# Mutating a minibinder against the Rof antiterminator

The target is the Rof transcriptional antiterminator from Cocleimonas.

Target sequence: MTYNPIQCQLYDYIEIACLRHYKLSIKLLDGSEIQGRAETTRIADKQEFLLISTEVASDINQDITQIRLDKIKSITALDRHAEFSTVEIN

Starting binder sequence: GPAEKARAKEIIKWLKKKYDENAKYAESEEVMLKIYLEQLKKFGVELPDLLEKADPDTDEYWAARAIHKQVLRYKLKQQQ

Modelled complex:
């Protein structure tokens, strides 16, 4: 299935989150929700991904999760003085 | 329309050529970003508008998408 790029202006918020290293609550189109700290974006195979880090069971180890941008319904920045709150992506 | 899409396709081909040249010659990211932005201004277009008209099933589109990412990161870092 062909990846559908998100609107460029909405992509801006993804890059802001990564640069500021925000903790995000990410709602997916399938109704699930995941939380993690925005690390970077990745372009591969004509697709775009957000990489987030998550802490498993509150220990110091971190897992990296890749989330395809076209699967994201919305992102919410959880940091106190974040430049945005909730942004609808798809 | 079709004419706008054809023009966008040609501009994106130019961007991919320059993107590939930058990778080959290890030019400074800042220098290459200025070249992209100056030429886009001369063309009278914005990257988001070009990308909206382009076919994401092409290598040219993804080169332009990567350039847009680099431009955005540069602008954000200048605001810090």
């Amino acid at each position: 299935m062909t990846y559908n790029p998100i609107q460029c202006q909405l992509y801006d918020y993804i890059e802001i989150a990564c640069l500021r290293h925000y903790k995000l609550s990410i709602k997916l189109l399938d109704g699930s929700e995941i939380q993690g700290r925005a690390e970077t974006t990745r372009i591969a195979d004509k697709q775009e991904f957000l990489l987030i880090s998550t802490e498993v069971a509150s220990d110091i180890n971190q897992d990296i999760t890749q989330i395809r941008l076209d699967k994201i319904k919305s992102i919410t920045a959880l940091d106190r003085h974040a430049e945005f709150s909730t942004v609808e992506i798809n | 329309g079709p004419a706008e899409k054809a023009r966008a396709k040609e501009i994106i081909k130019w961007l991919k050529k320059k993107y590939d040249e930058n990778a080959k010659y290890a030019e400074s990211e800042e220098v290459m970003l200025k070249i992209y932005l100056e030429q886009l201004k001369k063309f009278g277009v914005e990257l988001p508008d070009l990308l909206e008209k382009a076919d994401p099933d092409t290598d040219e589109y993804w080169a332009a998408r990567a350039i847009h990412k680099q431009v955005l990161r540069y602008k954000l870092k200048q605001q810090q």

All structures and binding effects described here are computed predictions, and nothing has been measured.

## 1. R65I

With R65I, the modelled interface deteriorates sharply. In the starting design, Arg65 on the binder's fourth helix lies against the target's Glu48, forms a salt bridge with it, and hydrogen-bonds to the target's backbone at Ile6. Isoleucine is short and nonpolar, so it can supply neither bond. The candidate cannot be placed reliably on the target, which suggests that these polar links help position the helix. The starting design remains the parent.

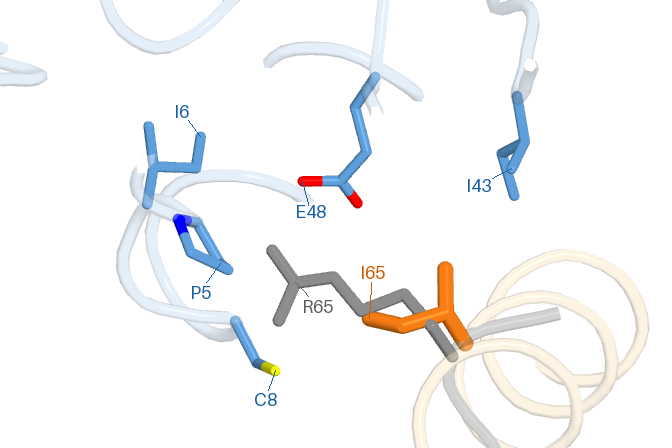
R65I near the target's Pro5, Ile6 and Glu48, with the old side chain in gray, the new one in orange and target residues in blue. These views use one predicted model apiece and draw its polar contacts as dashes; only those that persist from model to model count as bonds in the text.

## 2. H68R

H68R improves the modelled interface. His68, about a turn further along helix 4, only rests against the target's Cys8. Arginine keeps that contact and adds a salt bridge to the target's Asp12, and this pairing of a long, positive side chain with an exposed acid is the likely source of the gain.

Elsewhere, binder Arg65 picks up the target's Pro5, while binder Leu51, Leu72 and Arg73 let go of the target's Cys8, Tyr11 and Thr40, respectively. This candidate becomes the parent.

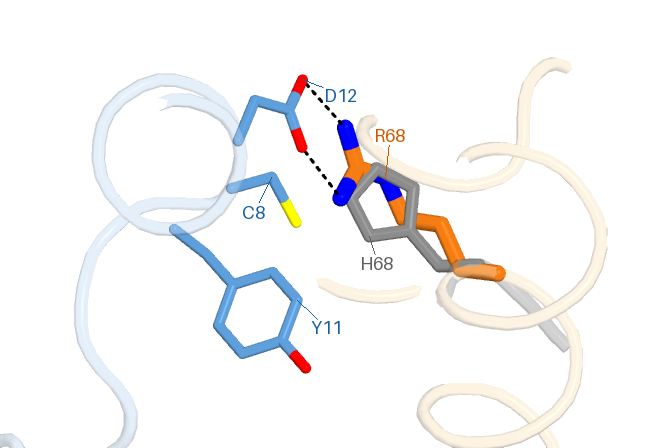
H68R beside the target's Cys8, Tyr11 and Asp12.

## 3. E60D

E60D leaves the modelled interface essentially unchanged. Although position 60 belongs to helix 4, neither glutamate nor aspartate makes a lasting contact with the target there, and the charge stays the same. Binder Leu51 returns to the target's Cys8 without evident benefit. The mutation is not kept.

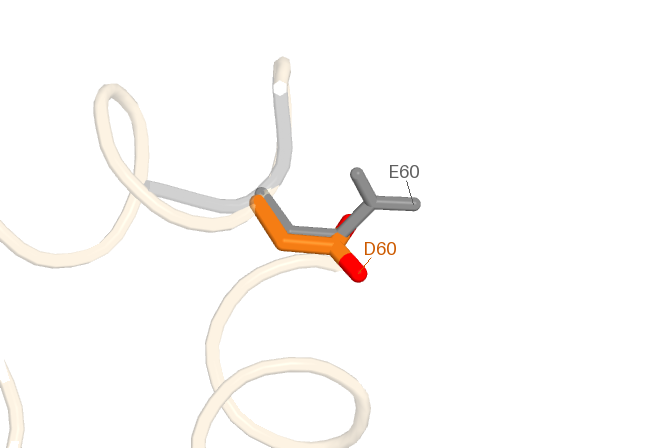
E60D, with no target residue near enough to be drawn.

## 4. Y61F/R65Q

Under Y61F/R65Q, the modelled interface deteriorates. Phe61 on helix 4 sits against the target's Pro5 just as tyrosine does. Gln65 hydrogen-bonds to the target's Glu48, but being neutral and shorter than arginine, it loses the salt bridge, the Ile6 backbone bond and the Pro5 contact. Position 65 is therefore the likelier culprit, although the pair does not separate the effects. Both mutations are dropped.

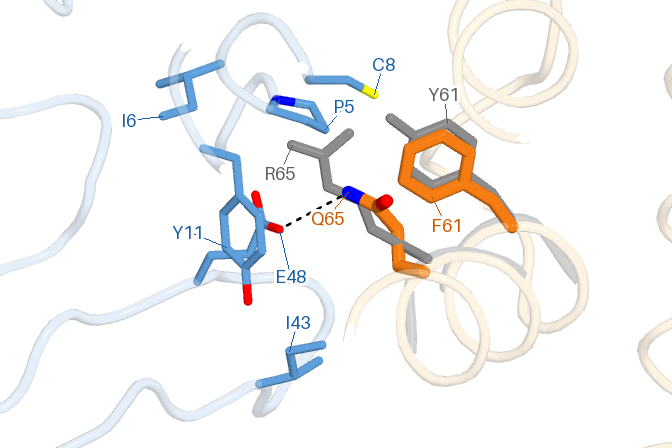
R65Q and Y61F, with target residues including Pro5, Ile6 and Glu48.

## 5. W62Q/R65N

The W62Q/R65N candidate shows a severe deterioration of the modelled interface, and no dependable binding arrangement emerges. In the parent, Trp62 on helix 4 spreads its ring system across the target's Tyr3, Pro5, Ile43, Lys46, Gln47 and Glu48. Glutamine offers no comparable nonpolar surface, and asparagine lacks the reach and charge of Arg65. Either loss could be serious, and the damage cannot be divided between them. The parent stands.

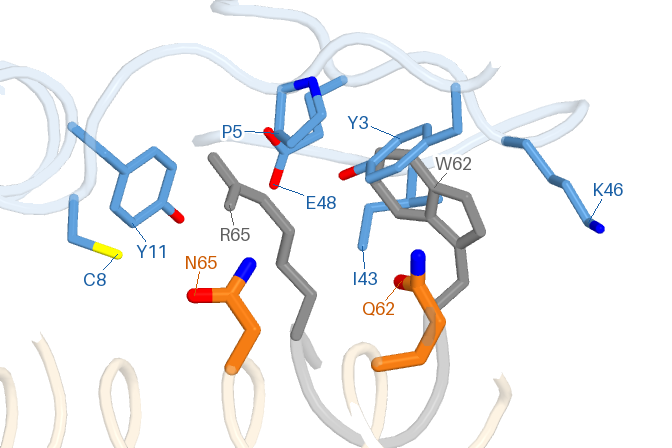
W62Q and R65N among target residues including Tyr3, Pro5, Ile43, Lys46 and Glu48.

## 6. R65I

R65I, now made on the parent carrying Arg68, causes the modelled interface to deteriorate. Ile65 finds a hydrophobic partner in the target's Ile43 but gives up arginine's contacts with Pro5, Ile6 and Glu48. The salt bridge from binder Asp59 to the target's Lys46 also disappears.

This time the binder does settle on the target. Its Arg68, which gains a hydrogen bond to the target's Cys8 backbone, may provide a second foothold. Arg65 is retained.

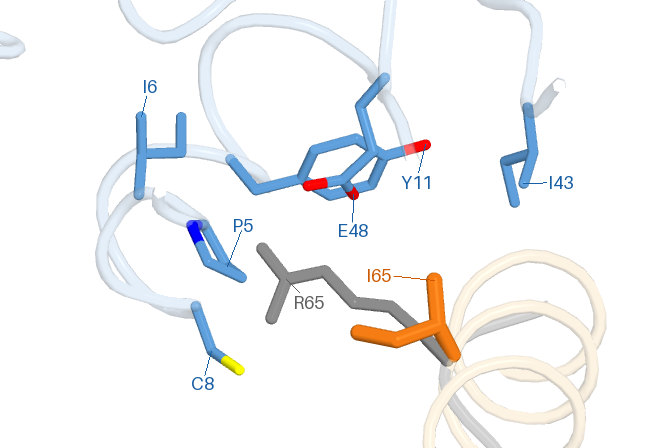
R65I with target residues including Pro5, Ile6, Ile43 and Glu48.

## 7. D57T/R73D

D57T/R73D makes no appreciable difference to the modelled interface. In the loop before helix 4, Thr57 loses aspartate's salt bridge to the target's Lys46 but preserves the backbone hydrogen bond to it. On helix 4, Asp73 touches the target's Glu15 as arginine does, now bringing like charges together.

That would normally be unfavorable, but binder Lys69 trades its bond to the target's Thr41 backbone for a salt bridge with Glu15, and binder Gln80 bonds to the target's Leu19 backbone. These adjustments may offset the cost. Neither mutation is carried forward.

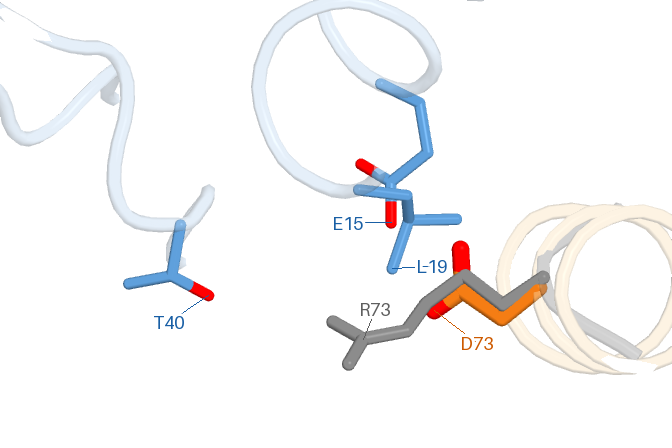
R73D near the target's Glu15, Leu19 and Thr40.

## 8. R73N

The modelled interface holds about level with R73N. In this parent, Arg73 merely leans on the target's Glu15, without a steady salt bridge, and asparagine substitutes a hydrogen bond to the same residue. Position 73 appears to accept several kinds of polar side chain without needing a positive charge. The parent keeps its arginine.

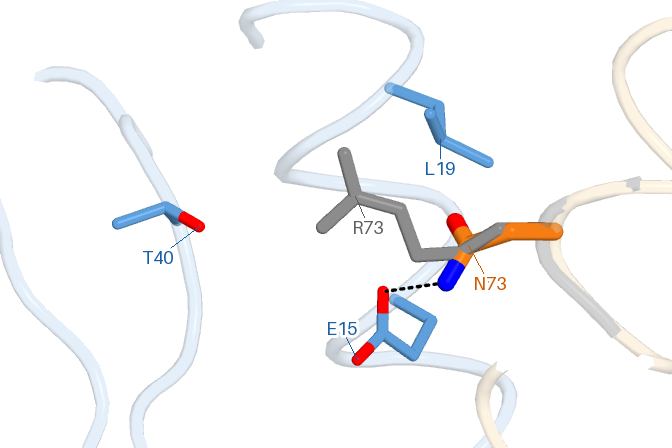
R73N alongside the target's Glu15, Leu19 and Thr40.

## 9. P56S/R68P

With P56S/R68P, the modelled interface deteriorates greatly. Ser56, in the loop, still touches the target's Pro5. Pro68, however, has no stable contact with the target, so arginine's hold on Cys8 and Asp12 is gone. Proline also lacks the backbone NH needed in the middle of a helix, and altered contacts at binder Trp62, Arg65 and Lys69 would fit a disturbed helix 4. R68P is the stronger suspect, though a more flexible loop could contribute. Both are discarded.

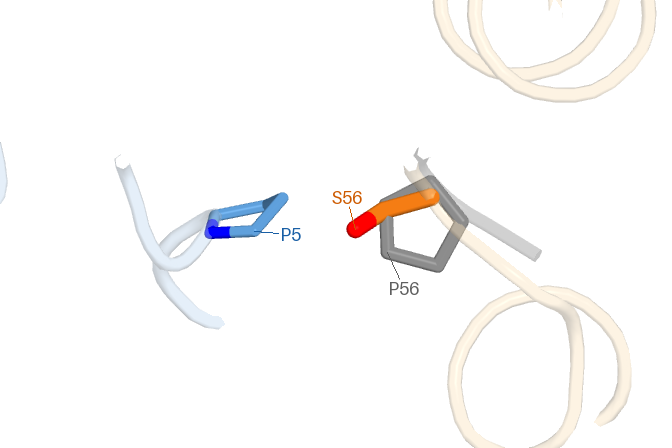
P56S next to the target's Pro5.

## 10. K69A

K69A has little effect on the modelled interface. Lys69, on helix 4, hydrogen-bonds to both the side chain and the backbone of the target's Thr41. Alanine loses these bonds and instead touches the target's Tyr11. Perhaps the small nonpolar contact compensates, or the bonds are worth little because they compete with water. A visible hydrogen bond need not be an essential one. The parent is unchanged.

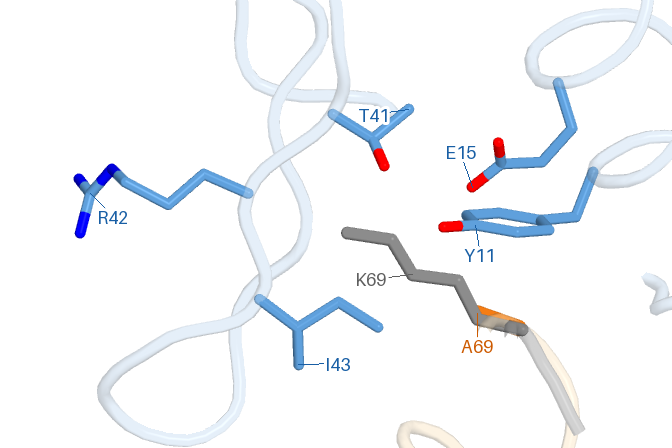
K69A with target residues including Tyr11, Glu15 and Thr41.

## 11. R65Y/R68K

R65Y/R68K brings a steep deterioration in the modelled interface, leaving the binder's placement unresolved. Tyrosine cannot reproduce Arg65's salt bridge to the target's Glu48, and its rigid ring may fit poorly near Pro5 and Ile6. Lys68 is still positive, but has less reach and fewer hydrogen-bond donors to offer the target's Asp12. Their separate effects are unknown, and both arginines stay.

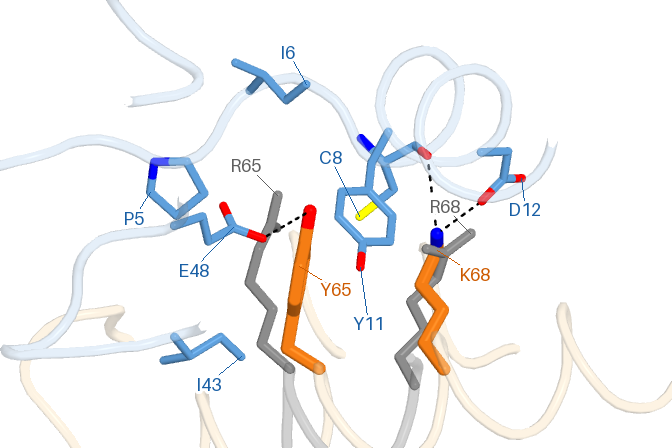
R65Y and R68K near target residues including Ile6, Cys8, Asp12 and Glu48.

## 12. I11L/D57K

The modelled interface improves with I11L/D57K. Position 11, in the binder's first helix, has no steady target contact before or after. Lys57 gives up aspartate's salt bridge to the target's Lys46 while keeping the backbone hydrogen bond, as Thr57 does in candidate 7. Binder Leu51 also regains the target's Cys8, and binder Trp62 loses the target's Gln47.

These contacts do not explain the gain. Leucine may suit the helix better, or lysine the generally acidic target, but neither is tested alone. Both mutations pass into the new parent.

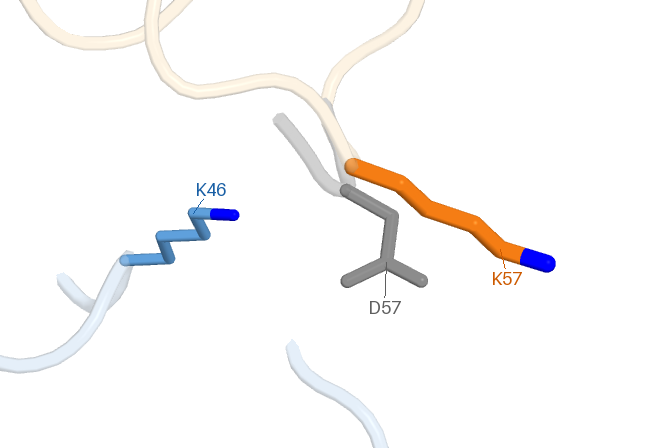
D57K beside the target's Lys46.

## 13. K34N

After K34N, the modelled interface is much the same. Position 34 lies in the binder's second helix, and neither lysine nor asparagine engages the target from there. Removing this positive charge seems to matter little, and the mutation is left behind.

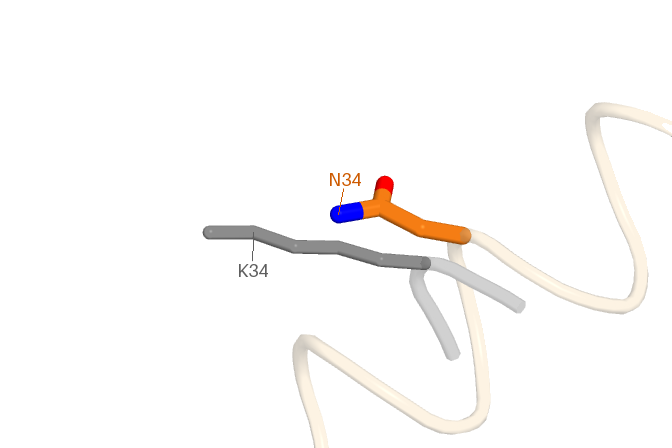
K34N, which has no target residue close enough to show.

## 14. I12A

I12A makes the modelled interface deteriorate. Neither Ile12 nor its replacement in helix 1 maintains contact with the target, so no lost target interaction accounts for the result. One possibility is that isoleucine helps fill the binder's own core, and shrinking it loosens the support for the binding helix. Ile12 stays.

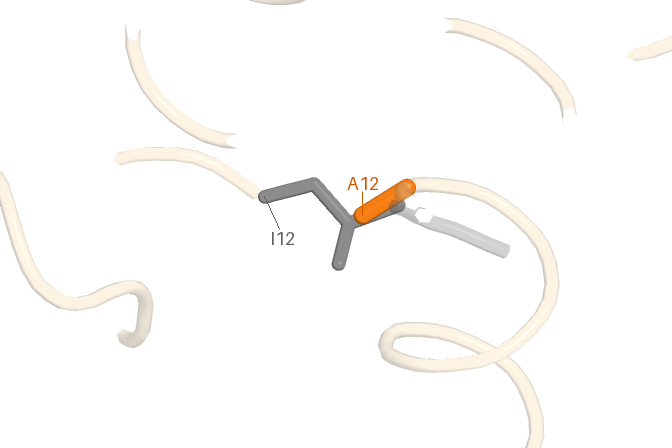
I12A, with no target residue within drawing range.

## 15. Q39Y

Q39Y yields an improvement in the modelled interface. This helix 2 position has no regular contact with the target as either glutamine or tyrosine. The changes appear on helix 4, where Leu72 gains contact with the target's Tyr11, Leu76 gains the target's Glu15, and Lys69 stops resting against Glu15. The aromatic ring may alter the binder's internal packing and seat those leucines better, though that is only an inference. This candidate takes over as the parent.

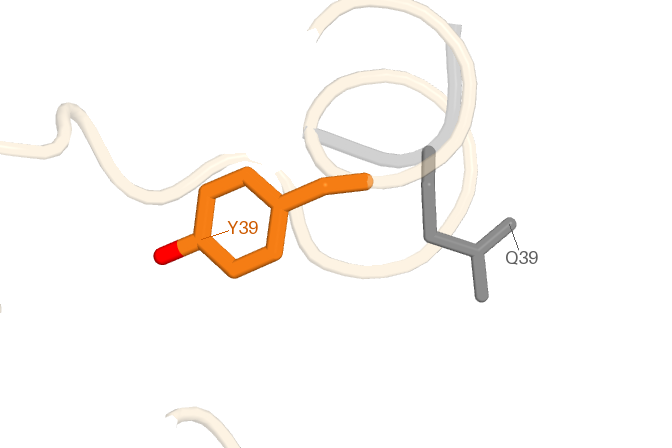
Q39Y, with no target residue close enough to appear.

## 16. K69E/Q80R

For K69E/Q80R, the modelled interface deteriorates heavily. Glu69 hydrogen-bonds to the target's Tyr11 and Thr41, but loses the Thr41 backbone bond and places a negative charge near the target's Glu15. At the binder's C-terminus, Gln80's contact with the target's Leu19 gives way to Arg80 lying against the target's Arg20. Each mutation brings like charges together, so repulsion at either site could be responsible. Neither is kept.

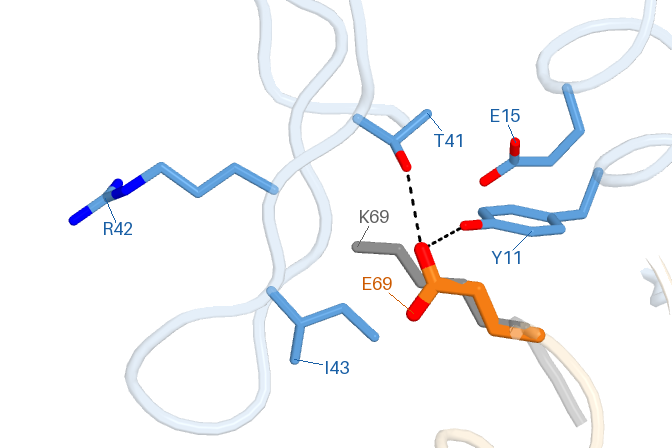
K69E with target residues including Tyr11, Glu15 and Thr41.

## 17. K69E

K69E alone also makes the modelled interface deteriorate sharply. Glutamate hydrogen-bonds to the target's Tyr11 and touches both that ring and Ile43, but it loses Thr41 and sits close to the target's Glu15 and Glu48. Since alanine is tolerated here on an earlier parent, charge repulsion is a better explanation than the missing lysine bonds. This mutation could account for the previous result, leaving the effect of Q80R unknown. Lys69 remains.

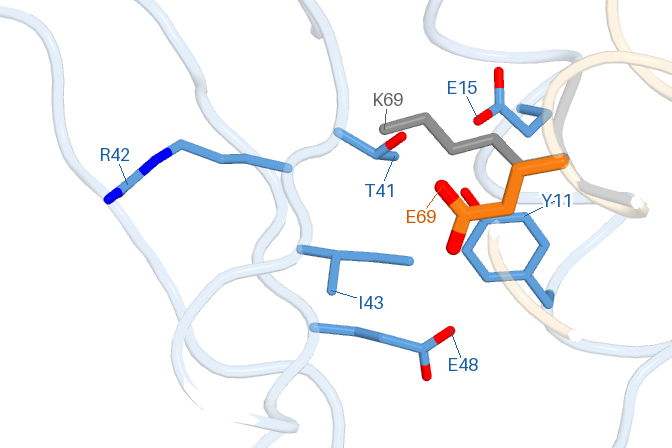
K69E among target residues including Tyr11, Glu15, Ile43 and Glu48.

## 18. A8V/E38D

A8V/E38D neither improves nor degrades the modelled interface noticeably. Position 8 in helix 1 and position 38 in helix 2 form no persistent target contacts with either the old or the new residues. The binder seems to accommodate this pair of modest changes, and the parent is retained.

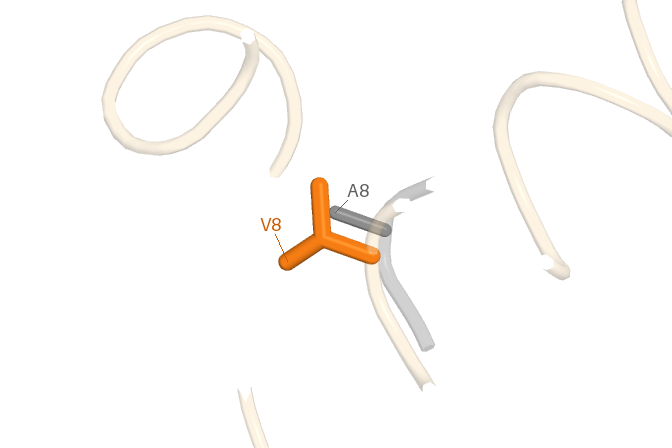
A8V, with no target residue near enough to include.

## 19. K69R

With K69R, the modelled interface stays roughly where it is. Arginine preserves lysine's bonds to the target's Thr41, adds a hydrogen bond to Tyr11, lies against Tyr11 and Ile43, and forms a salt bridge with Glu15. The richer network brings no clear gain, possibly because immobilizing and desolvating arginine costs about as much as it returns. The mutation is not adopted.

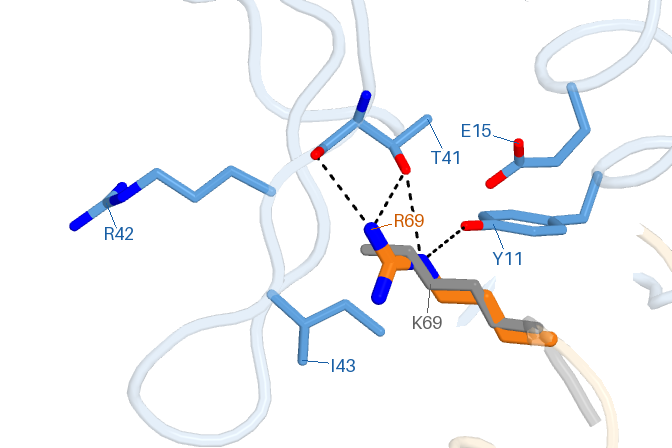
K69R near the target's Tyr11, Glu15, Thr41 and Ile43.

## The resulting design

The best design overall is candidate 15, which carries I11L/Q39Y/D57K/H68R. Its modelled interface is confidently predicted and greatly improved over the start.

Final binder sequence: GPAEKARAKELIKWLKKKYDENAKYAESEEVMLKIYLEYLKKFGVELPDLLEKADPKTDEYWAARAIRKQVLRYKLKQQQ

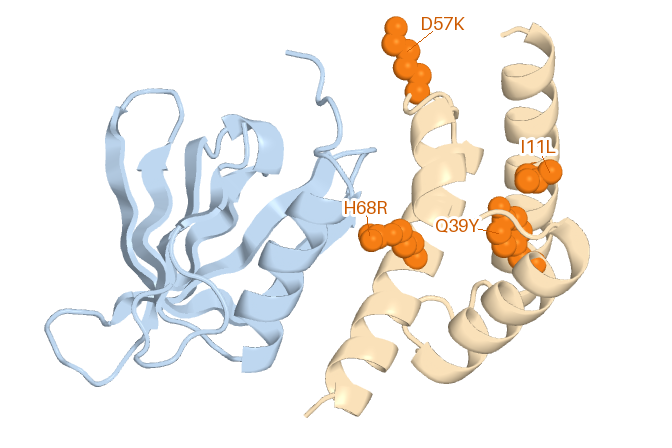
The whole final complex, with the target in pale blue, the binder in pale orange and side chains that differ from the start as orange spheres.

## What this target wants from a binder

The predictions favor a helix that presents long, positive side chains to particular acids on the target. Binder Arg65 has the strongest support: it reaches the target's Glu48 and Ile6 backbone, and every candidate replacing it fares worse. At 68, arginine is favored over histidine, probably because it pairs with the target's Asp12.

Nonpolar contacts flank these arginines. At one end, binder Trp62 covers the target's Tyr3, Pro5 and Ile43, with binder Pro56 and Tyr61 also meeting Pro5. At the other, binder Leu72 and Leu76 lie along the target's helix from Tyr11 to Ile16. Large hydrophobic side chains look suitable at 62, 72 and 76, although Trp62 is never changed alone and the leucines are untested.

Other contacts allow more freedom. Binder position 69 accepts lysine, arginine or alanine, and 73 accepts different polar residues. Position 57 keeps its backbone bond to the target's Lys46 with every side chain tried. Away from the target, the predictions favor binder Ile12 and Tyr39, possibly for internal support, while Leu11 is supported only together with Lys57.

The changes to avoid, according to the predictions, are replacing Arg65, putting an acid at 69 near the target's Glu15 and Glu48, shrinking Ile12 to alanine and, most likely, placing proline within the binding helix.